Target: anti-sigma factor antagonist from Streptomyces.

Target sequence: MDAPGVPAEHALLILEAPFTDPPAHVLTVRGVIGIEDEEELTGAFARATASGDPVIIDLAALSHDDELLLGLLLTAQRACRLILVGPLPPLFVQRLDRTCTHDLFSVQPSLTRALADLTS

Starting antibody Fv: VH: QVQLVQSGAEVKKPGASVKVSCKASGYTFTDGVINWMRQAPGQGLEWMGWINTKTGVSTYADKFQGRVTFTLDTSISTAYMELSRLRSDDTAVYYCARVSFKKDDGEGGTAIWGQGTLVTVSS VL: DVVMTQSPLSLPVTLGQPASISCRSSQSFLHSYGDLFLHWYLQKPGQSPQLLIYLLSDRASGVPDRFSGSGSGTDFTLKISRVEAEDVGVYYCMQSFHDDPTFGQGTKLEIK

Here is the predicted structure of the unmutated complex.
């Protein structure tokens, strides 16, 4: 039994940050996505894509994905300009390869590069 | 023109191995994944696995784990599939394929398949 | 592995008429976006397979708009609004959502 107030090392953490120059929404997804996280993750994606502004999804600290993440990314890609920040988790890369979706996404090595890509 | 050209038909005895080549042209070979499938005569399609041509990482279908190996020679833009300990029920046409769902030019996704390689396993 | 079951297995169609092919999965794609990982291929006589529909409903390059894909849960459908002679062949559904991708057994479309 964990002590109160000590988060699990692999717990999902989602950080949402709007930007204005350039206009963009940054969504940082860290840790492990489990089946219990569907509502939280879906809600975060819905908020990030609502305006139609570009969306940056920072996955560099994601340990393990779920099939939910790929589906949300595909939906976001159809709704707005989408840039991923890597490196992507090796198992997620395998999921992209298995599903033949690896070349649907633009991947940048950092948030700074992703923001720069929006202004080019 | 994007193409995948495979090696010619092979006849093998049970217990032998076969190595099928898949040479790519018309695109950057290391920017993708090569899938391998097979189709027994008169039957449907069966996925065997894939190899990431940039990293060399392979995933094999559970059915073939331990009997199949994917390799690359990037200097000649060629992928290889080797199947060992052949049995008569490995008789099939073997395909390599590259699938790209990229829509940069407003076109839909594509799938480029090799022409197929018939491997016949008989005593 | 997920078993994909197609019906019908043989589909004779009159030129110019609509056609519909069903594909059922042995497992529900229960998470909201699993249904997207269903694809359709056509293998014309003597040819390698070609992609028709990917990601549930997107048409591959060069595929005419008389082809459409839809579905959810365990039930998926490919529709051809007006069958033409070049549509003859074997149609396969394929899922890539679970571990190993799997194909349906095929539906042979013929002009009667």
């Amino acid at each position: 039994m964990d002590a109160p107030g000590v988060p699990a090392e692999h717990a999902l953490l989602i950080l949402e940050a709007p930007f204005t120059d350039p206009p963009a929404h940054v969504l940082t997804v860290r840790g492990v996505i489990g089946i219990e996280d569907e509502e939280e993750l879906t809600g975060a994606f819905a908020r990030a894509t609502a305006s139609g502004d570009p969306v940056i999804i920072d996955l560099a600290a994601l340990s393990h994905d779920d099939e939910l993440l790929l589906g949300l990314l595909l939906t976001a890609q159809r709704a707005c300009r989408l840039i991923l920040v890597g490196p992507l988790p090796p198992l997620f890369v395998q999921r992209l390869d298995r599903t033949c979706t690896h070349d649907l996404f633009s991947v940048q090595p950092s948030l700074t590069r992703a923001l720069a890509d929006l202004t080019s | 023109q994007v193409q995948l050209v495979q090696s010619g038909a092979e006849v093998k005895k049970p217990g032998a191995s076969v190595k099928v080549s898949c040479k790519a042209s018309g695109y950057t070979f290391t920017d993708g994944v090569i899938n391998w499938m097979r189709q027994a005569p008169g039957q449907g399609l069966e996925w065997m696995g894939w190899i990431n041509t940039k990293t060399g990482v392979s995933t094999y279908a559970d059915k073939f784990q331990g009997r199949v190996t994917f390799t690359l020679d990037t200097s000649i833009s060629t992928a290889y599939m080797e199947l060992s300990r052949l049995r008569s029920d490995d008789t099939a046409v073997y395909y390599c394929a590259r699938v790209s769902f990229k829509k940069d030019d407003g076109e839909g996704g594509t799938a480029i398949w090799g022409q197929g390689t018939l491997v016949t396993v008989s005593s | 592995d997920v078993v994909m079951t197609q019906s019908p297995l043989s589909l004779p169609v009159t030129l110019g008429q609509p056609a519909s092919i069903s594909c059922r999965s042995s497992q529900s794609f229960l998470h909201s976006y699993g249904d997207l990982f269903l694809h359709w291929y056509l293998q014309k006589p003597g040819q390698s397979p070609q992609l028709l529909i990917y990601l549930l409903s997107d048409r591959a390059s060069g595929v005419p708009d008389r082809f459409s894909g839809s579905g959810s849960g365990t039930d998926f459908t490919l529709k051809i609004s007006r069958v033409e002679a070049e549509d003859v062949g074997v149609y396969y559904c394929m899922q890539s959502f679970h571990d190993d991708p799997t194909f349906g057994q095929g539906t042979k479309l013929e002009i009667k």

The structures and binding outcomes here are all predictions, with no experimental measurement behind them.

## Variant 1

Predicted affinity (H:Asp31Tyr + H:Trp50Tyr): a large improvement over the starting design. H: and L: mark the heavy and light chains, each numbered sequentially, and target residues have no prefix.

In CDR-H1, H:Asp31 only grazes His102, whereas the tyrosine lies against His102 and Asp103. In CDR-H2, H:Tyr50 keeps the tryptophan's packing against Asp97 and Arg98 and forms a hydrogen bond to the Gln94 backbone. L:Leu55 loses contact with Leu74. Removing a negative charge near Asp103 plausibly helps, though the two changes cannot be separated. Both are carried forward in the running best.

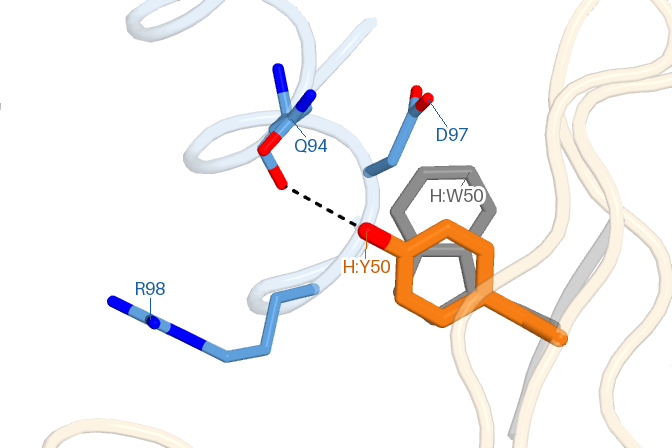
H:Trp50Tyr beside Gln94, Asp97 and Arg98, with the old side chain gray, the new one orange and target residues blue. Each close-up shows one of several predicted models, with close polar atoms joined by dashes; only those that persist from model to model count as bonds in the text.

## Variant 2

The predicted effect of H:Val33Ala + H:Ser100Arg on binding is negative. Alanine gives up the contact that H:Val33 makes with Asp97. In CDR-H3, arginine replaces the serine's hydrogen bond to Asp103 with packing and a salt bridge, while H:Lys102 loses touch with that aspartate. The salt bridge may not repay the lost contacts, or arginine may be too bulky here. Neither change is kept.

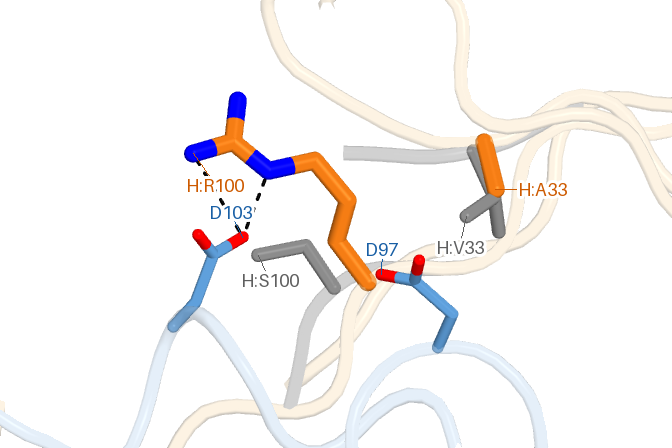
H:Val33Ala + H:Ser100Arg with Asp97 and Asp103.

## Variant 3

Relative to the running best, H:Gly32Ile + L:Ser96Arg leaves the modelled association with the target about the same. Isoleucine, like glycine, hardly reaches His102. In CDR-L3, arginine turns a marginal contact into a hydrogen bond to the Arg98 backbone and packing against Thr99.

Elsewhere, L:Phe29 replaces L:Phe97 against Glu67, H:Tyr50 loses its bond to Gln94, and L:Pro101 leaves Arg98. Gains and losses appear to cancel, and the running best stands.

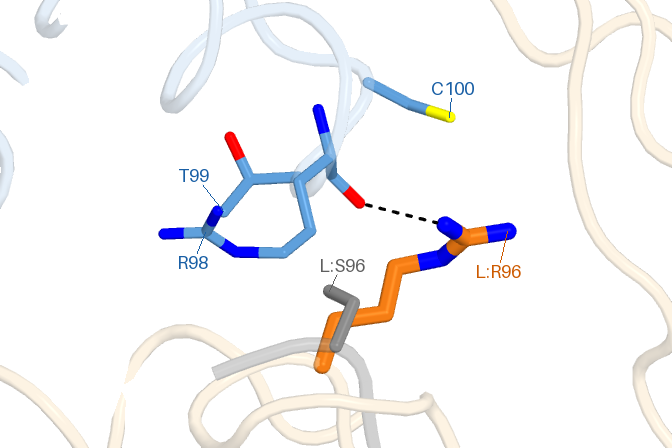
L:Ser96Arg with Arg98, Thr99 and Cys100.

## Variant 4

With H:Gly32Arg + H:Asn35Leu, predicted binding goes up. Where glycine only brushes His102, H:Arg32 rests against Asp103 and forms a salt bridge with it. H:Leu35 settles against Cys100, which the asparagine scarcely reaches, and L:Leu55 gains a backbone hydrogen bond to Arg78. Both changes make chemical sense, pairing opposite charges at one site and nonpolar side chains at the other. Both enter the running best.

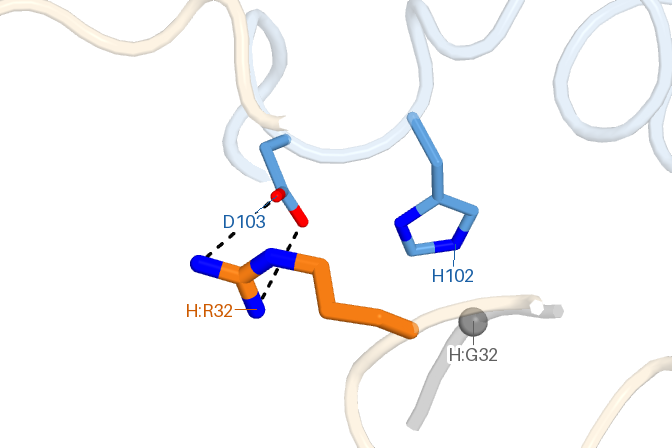
H:Gly32Arg with His102 and Asp103.

## Variant 5

Predicted affinity (H:Ser100His + L:Phe37Tyr): a decline from the running best. Histidine preserves the hydrogen bond to Asp103 and adds packing. In CDR-L1, tyrosine still meets Leu70 and Leu74 and bonds to the Gly71 backbone, but lacks the phenylalanine's contact with Thr99. L:Leu55 regains Leu74.

These contacts do not readily explain the decline, though crowding or the cost of burying a hydroxyl could contribute. The pair is dropped.

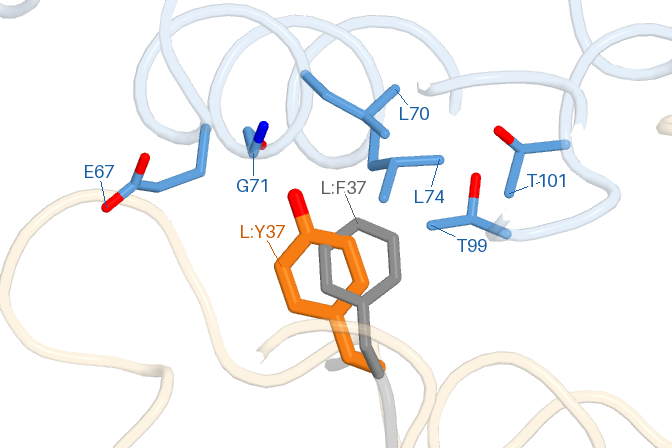
L:Phe37Tyr among Leu70, Gly71, Leu74 and Thr99.

## Variant 6

The computed effect of H:Ser100Asp + H:Lys102Ser on binding is negative. The serine hydroxyl that bonds to Asp103 gives way to a carboxylate close to that same acid. Shortening H:Lys102 removes its packing against Asp103, along with a positive charge. Both changes make the loop more negative opposite an acidic residue, so repulsion is a likely cause. The running best is unchanged.

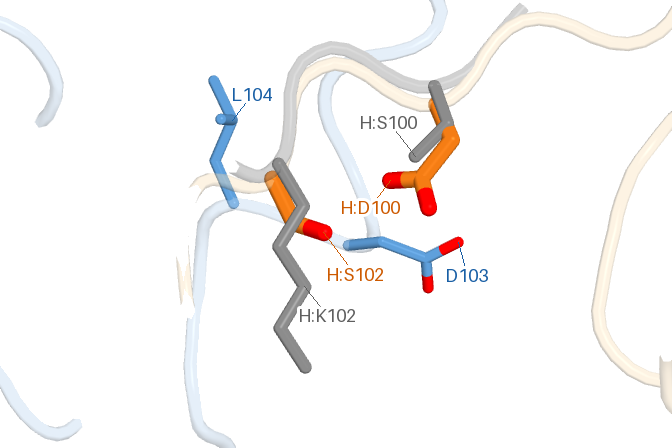
H:Ser100Asp + H:Lys102Ser with Asp103 and Leu104.

## Variant 7

Relative to the running best, H:Tyr50Thr + H:Lys102Tyr does not appreciably alter the predicted association. Threonine loses the ring's packing against Asp97 and Arg98, while H:Tyr102 takes over the lysine's contact with Asp103. L:Leu55 loses its bond to Arg78.

Neighbours may compensate for the missing ring: H:Trp47 now sits against Arg98, H:Asn52 against Asp97 and H:Val57 against Gln94. Neither change is carried forward.

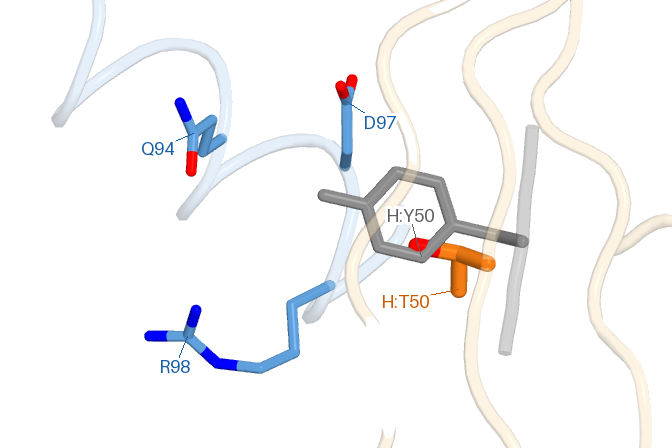
H:Tyr50Thr with Gln94, Asp97 and Arg98.

## Variant 8

With L:Leu55Glu + L:Asp58Tyr, binding is expected to go down. Within CDR-L2, the salt bridge to Arg78 moves from L:Asp58 to L:Glu55. The leucine's backbone hydrogen bond disappears, and L:Tyr58 simply leans on the arginine. L:Leu30 picks up Ile35, but H:Lys103 now brings a positive charge close to Arg78. The original polar arrangement seems to suit Arg78 better, and it is retained.

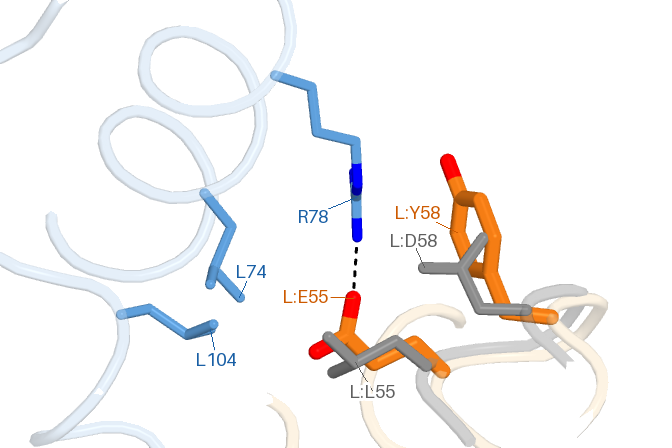
L:Leu55Glu + L:Asp58Tyr with Leu74, Arg78 and Leu104.

## Variant 9

Predicted affinity (H:Val99Tyr + L:Phe37Asp): a steep decline from the running best. Beforehand, H:Val99 touches Cys100 and L:Phe37 covers Leu70, Leu74 and Thr99. The variant cannot be placed reliably on the target, so its contacts are unknown. A charge facing two leucines could be costly, as could a large ring in a space filled by valine. Both changes are discarded.

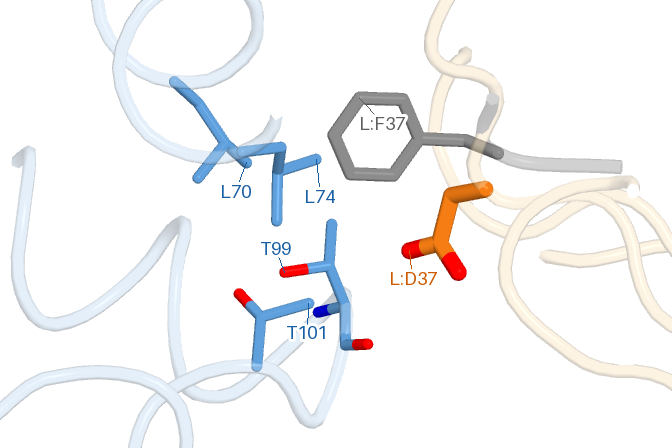
L:Phe37Asp with Leu70, Leu74, Thr99 and Thr101.

## Variant 10

The modelled effect of L:Ser96Gln + L:Phe97Lys on binding is roughly neutral. Glutamine reaches the Arg98 backbone with a hydrogen bond that serine lacks, while lysine gives up the phenylalanine's contact with Glu67. In addition, H:Phe101 and Cys100 bond through their backbones, L:Leu55 meets Leu74, and L:Asp100 forms a salt bridge with Arg98. The added contacts bring no clear predicted benefit, and the running best stands.

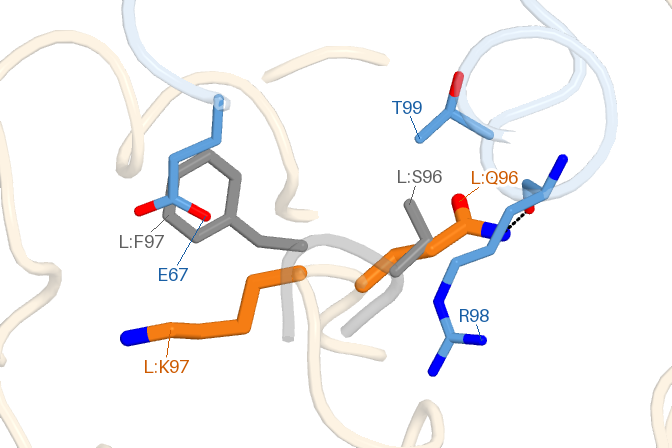
L:Ser96Gln + L:Phe97Lys with Glu67, Arg98 and Thr99.

## Variant 11

Relative to the running best, L:His31Val + L:Leu55Trp weakens the predicted association. Valine touches Leu68 just as histidine does. Tryptophan spreads across Leu74, Arg78 and Thr101, but the backbone hydrogen bond to Arg78 is lost. The broader packing may not offset that bond, or the loss of a polar histidine. Neither change is kept.

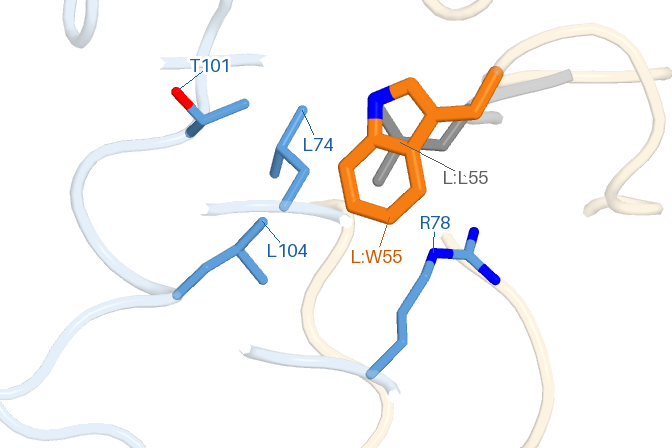
L:Leu55Trp with Leu74, Arg78, Thr101 and Leu104.

## Variant 12

With H:Arg32Val + L:Ser96Glu, computed binding goes down. Valine makes no lasting contact, so the arginine's packing and salt bridge with Asp103 vanish. Glutamate, like serine, only skims Arg98 and Thr99. L:His31 gains contacts with Asp66 and Glu67, and L:Leu55 with Leu74, while L:Phe97 leaves Glu67. The missing salt bridge is the likeliest explanation, and the pair is dropped.

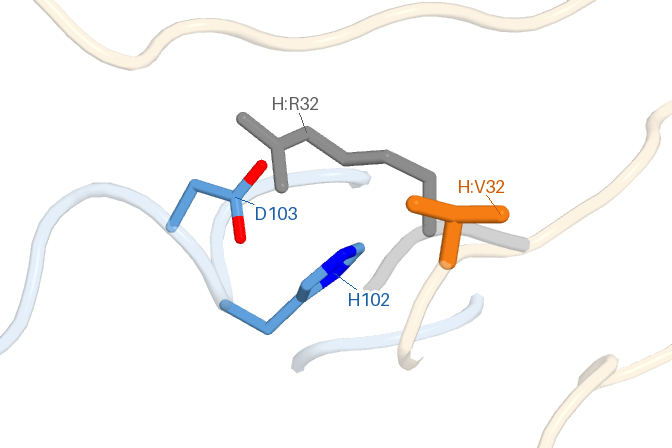
H:Arg32Val with His102 and Asp103.

## Variant 13

Predicted affinity (H:Arg32Pro + L:Phe37Trp): a decline from the running best. Proline rests against His102 and leaves Asp103 without its arginine partner. Tryptophan keeps the phenylalanine's contacts and adds Thr101, and H:Phe101 gains a backbone bond with Cys100. Losing the salt bridge again seems to outweigh extra contacts, although the larger ring may share the blame. The running best is retained.

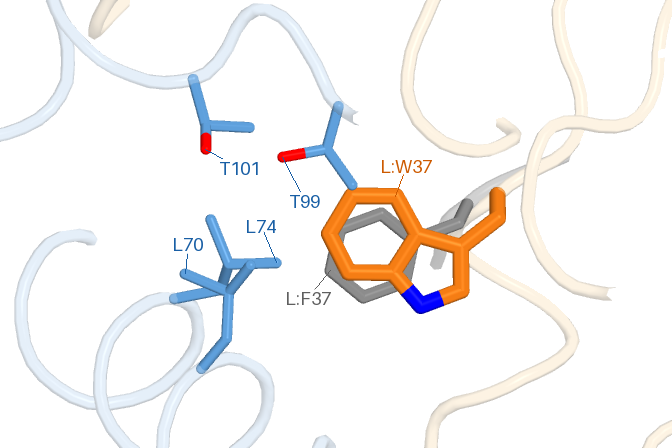
L:Phe37Trp with Leu70, Leu74, Thr99 and Thr101.

## Variant 14

The predicted effect of L:Asp100Pro + L:Pro101Asp on binding is positive. The swap moves an acid one step along CDR-L3. Neither L:Asp100 nor its proline replacement holds a steady target contact, but L:Asp101 forms a salt bridge with Arg98, where proline offers only packing.

H:Trp47 also meets Arg98, L:Ser96 makes a backbone hydrogen bond to it, and L:Tyr33 reaches Thr42. Better charge placement probably helps, perhaps along with a shift in loop shape. Both changes are kept.

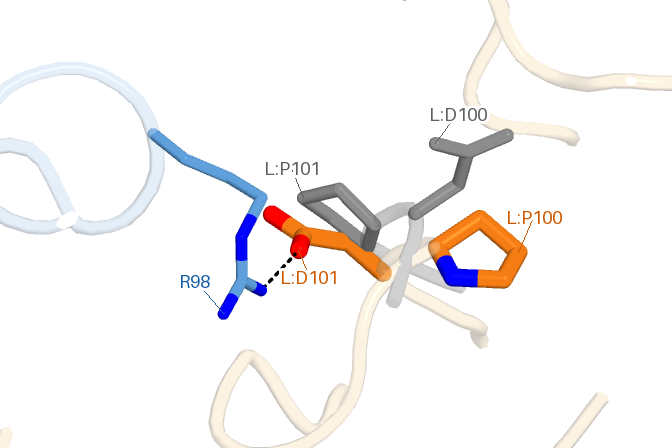
L:Asp100Pro + L:Pro101Asp with Arg98.

## Final design

Variant 14 is the overall best and is predicted to bind far better than the start. It carries H:Asp31Tyr + H:Gly32Arg + H:Asn35Leu + H:Trp50Tyr + L:Asp100Pro + L:Pro101Asp.

Final sequence: VH: QVQLVQSGAEVKKPGASVKVSCKASGYTFTYRVILWMRQAPGQGLEWMGYINTKTGVSTYADKFQGRVTFTLDTSISTAYMELSRLRSDDTAVYYCARVSFKKDDGEGGTAIWGQGTLVTVSS VL: DVVMTQSPLSLPVTLGQPASISCRSSQSFLHSYGDLFLHWYLQKPGQSPQLLIYLLSDRASGVPDRFSGSGSGTDFTLKISRVEAEDVGVYYCMQSFHDPDTFGQGTKLEIK

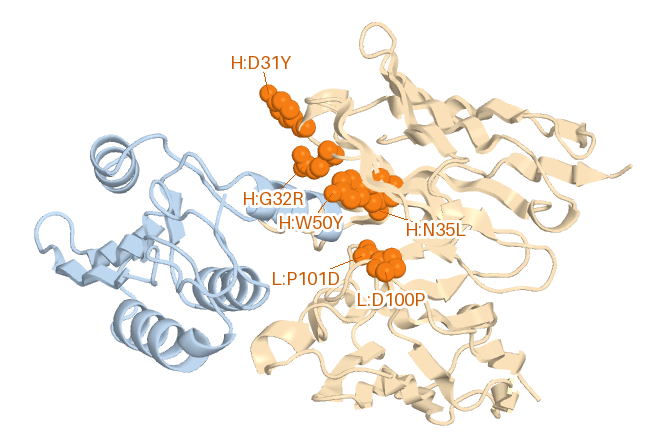
The final complex, with the target pale blue, the binder pale orange and side chains that differ from the start as orange spheres.

## What the target wants

Because the changes come in pairs, preferences at single positions are inferences. The predictions favor opposite charges placed at Asp103, Arg98 and Arg78, supplied by H:Arg32, by L:Asp101 with L:Asp99, and by L:Asp58, respectively. Asp103 also seems best served by the small hydrogen-bonding H:Ser100, since variants with arginine, histidine or aspartate there all fare worse.

Around Cys100, the predictions favor nonpolar side chains: H:Leu35, H:Val99 and H:Phe101. Along the helix bearing Leu68, Leu70 and Leu74, they favor packing from L:Tyr33, L:Leu36 and L:Phe37. Asp97 is held by H:Val33, H:Tyr50 and H:Asn52, although a variant lacking that tyrosine does about as well.

The predictions argue against acids near Asp103, shrinking H:Val33, replacing H:Arg32 or L:Phe37, and disturbing L:Leu55 and L:Asp58 beside Arg78. The largest predicted loss comes from combining bulk at H:Val99 with a charge at L:Phe37. Extra contacts alone are a poor guide, as several variants gain them without any rise in predicted binding.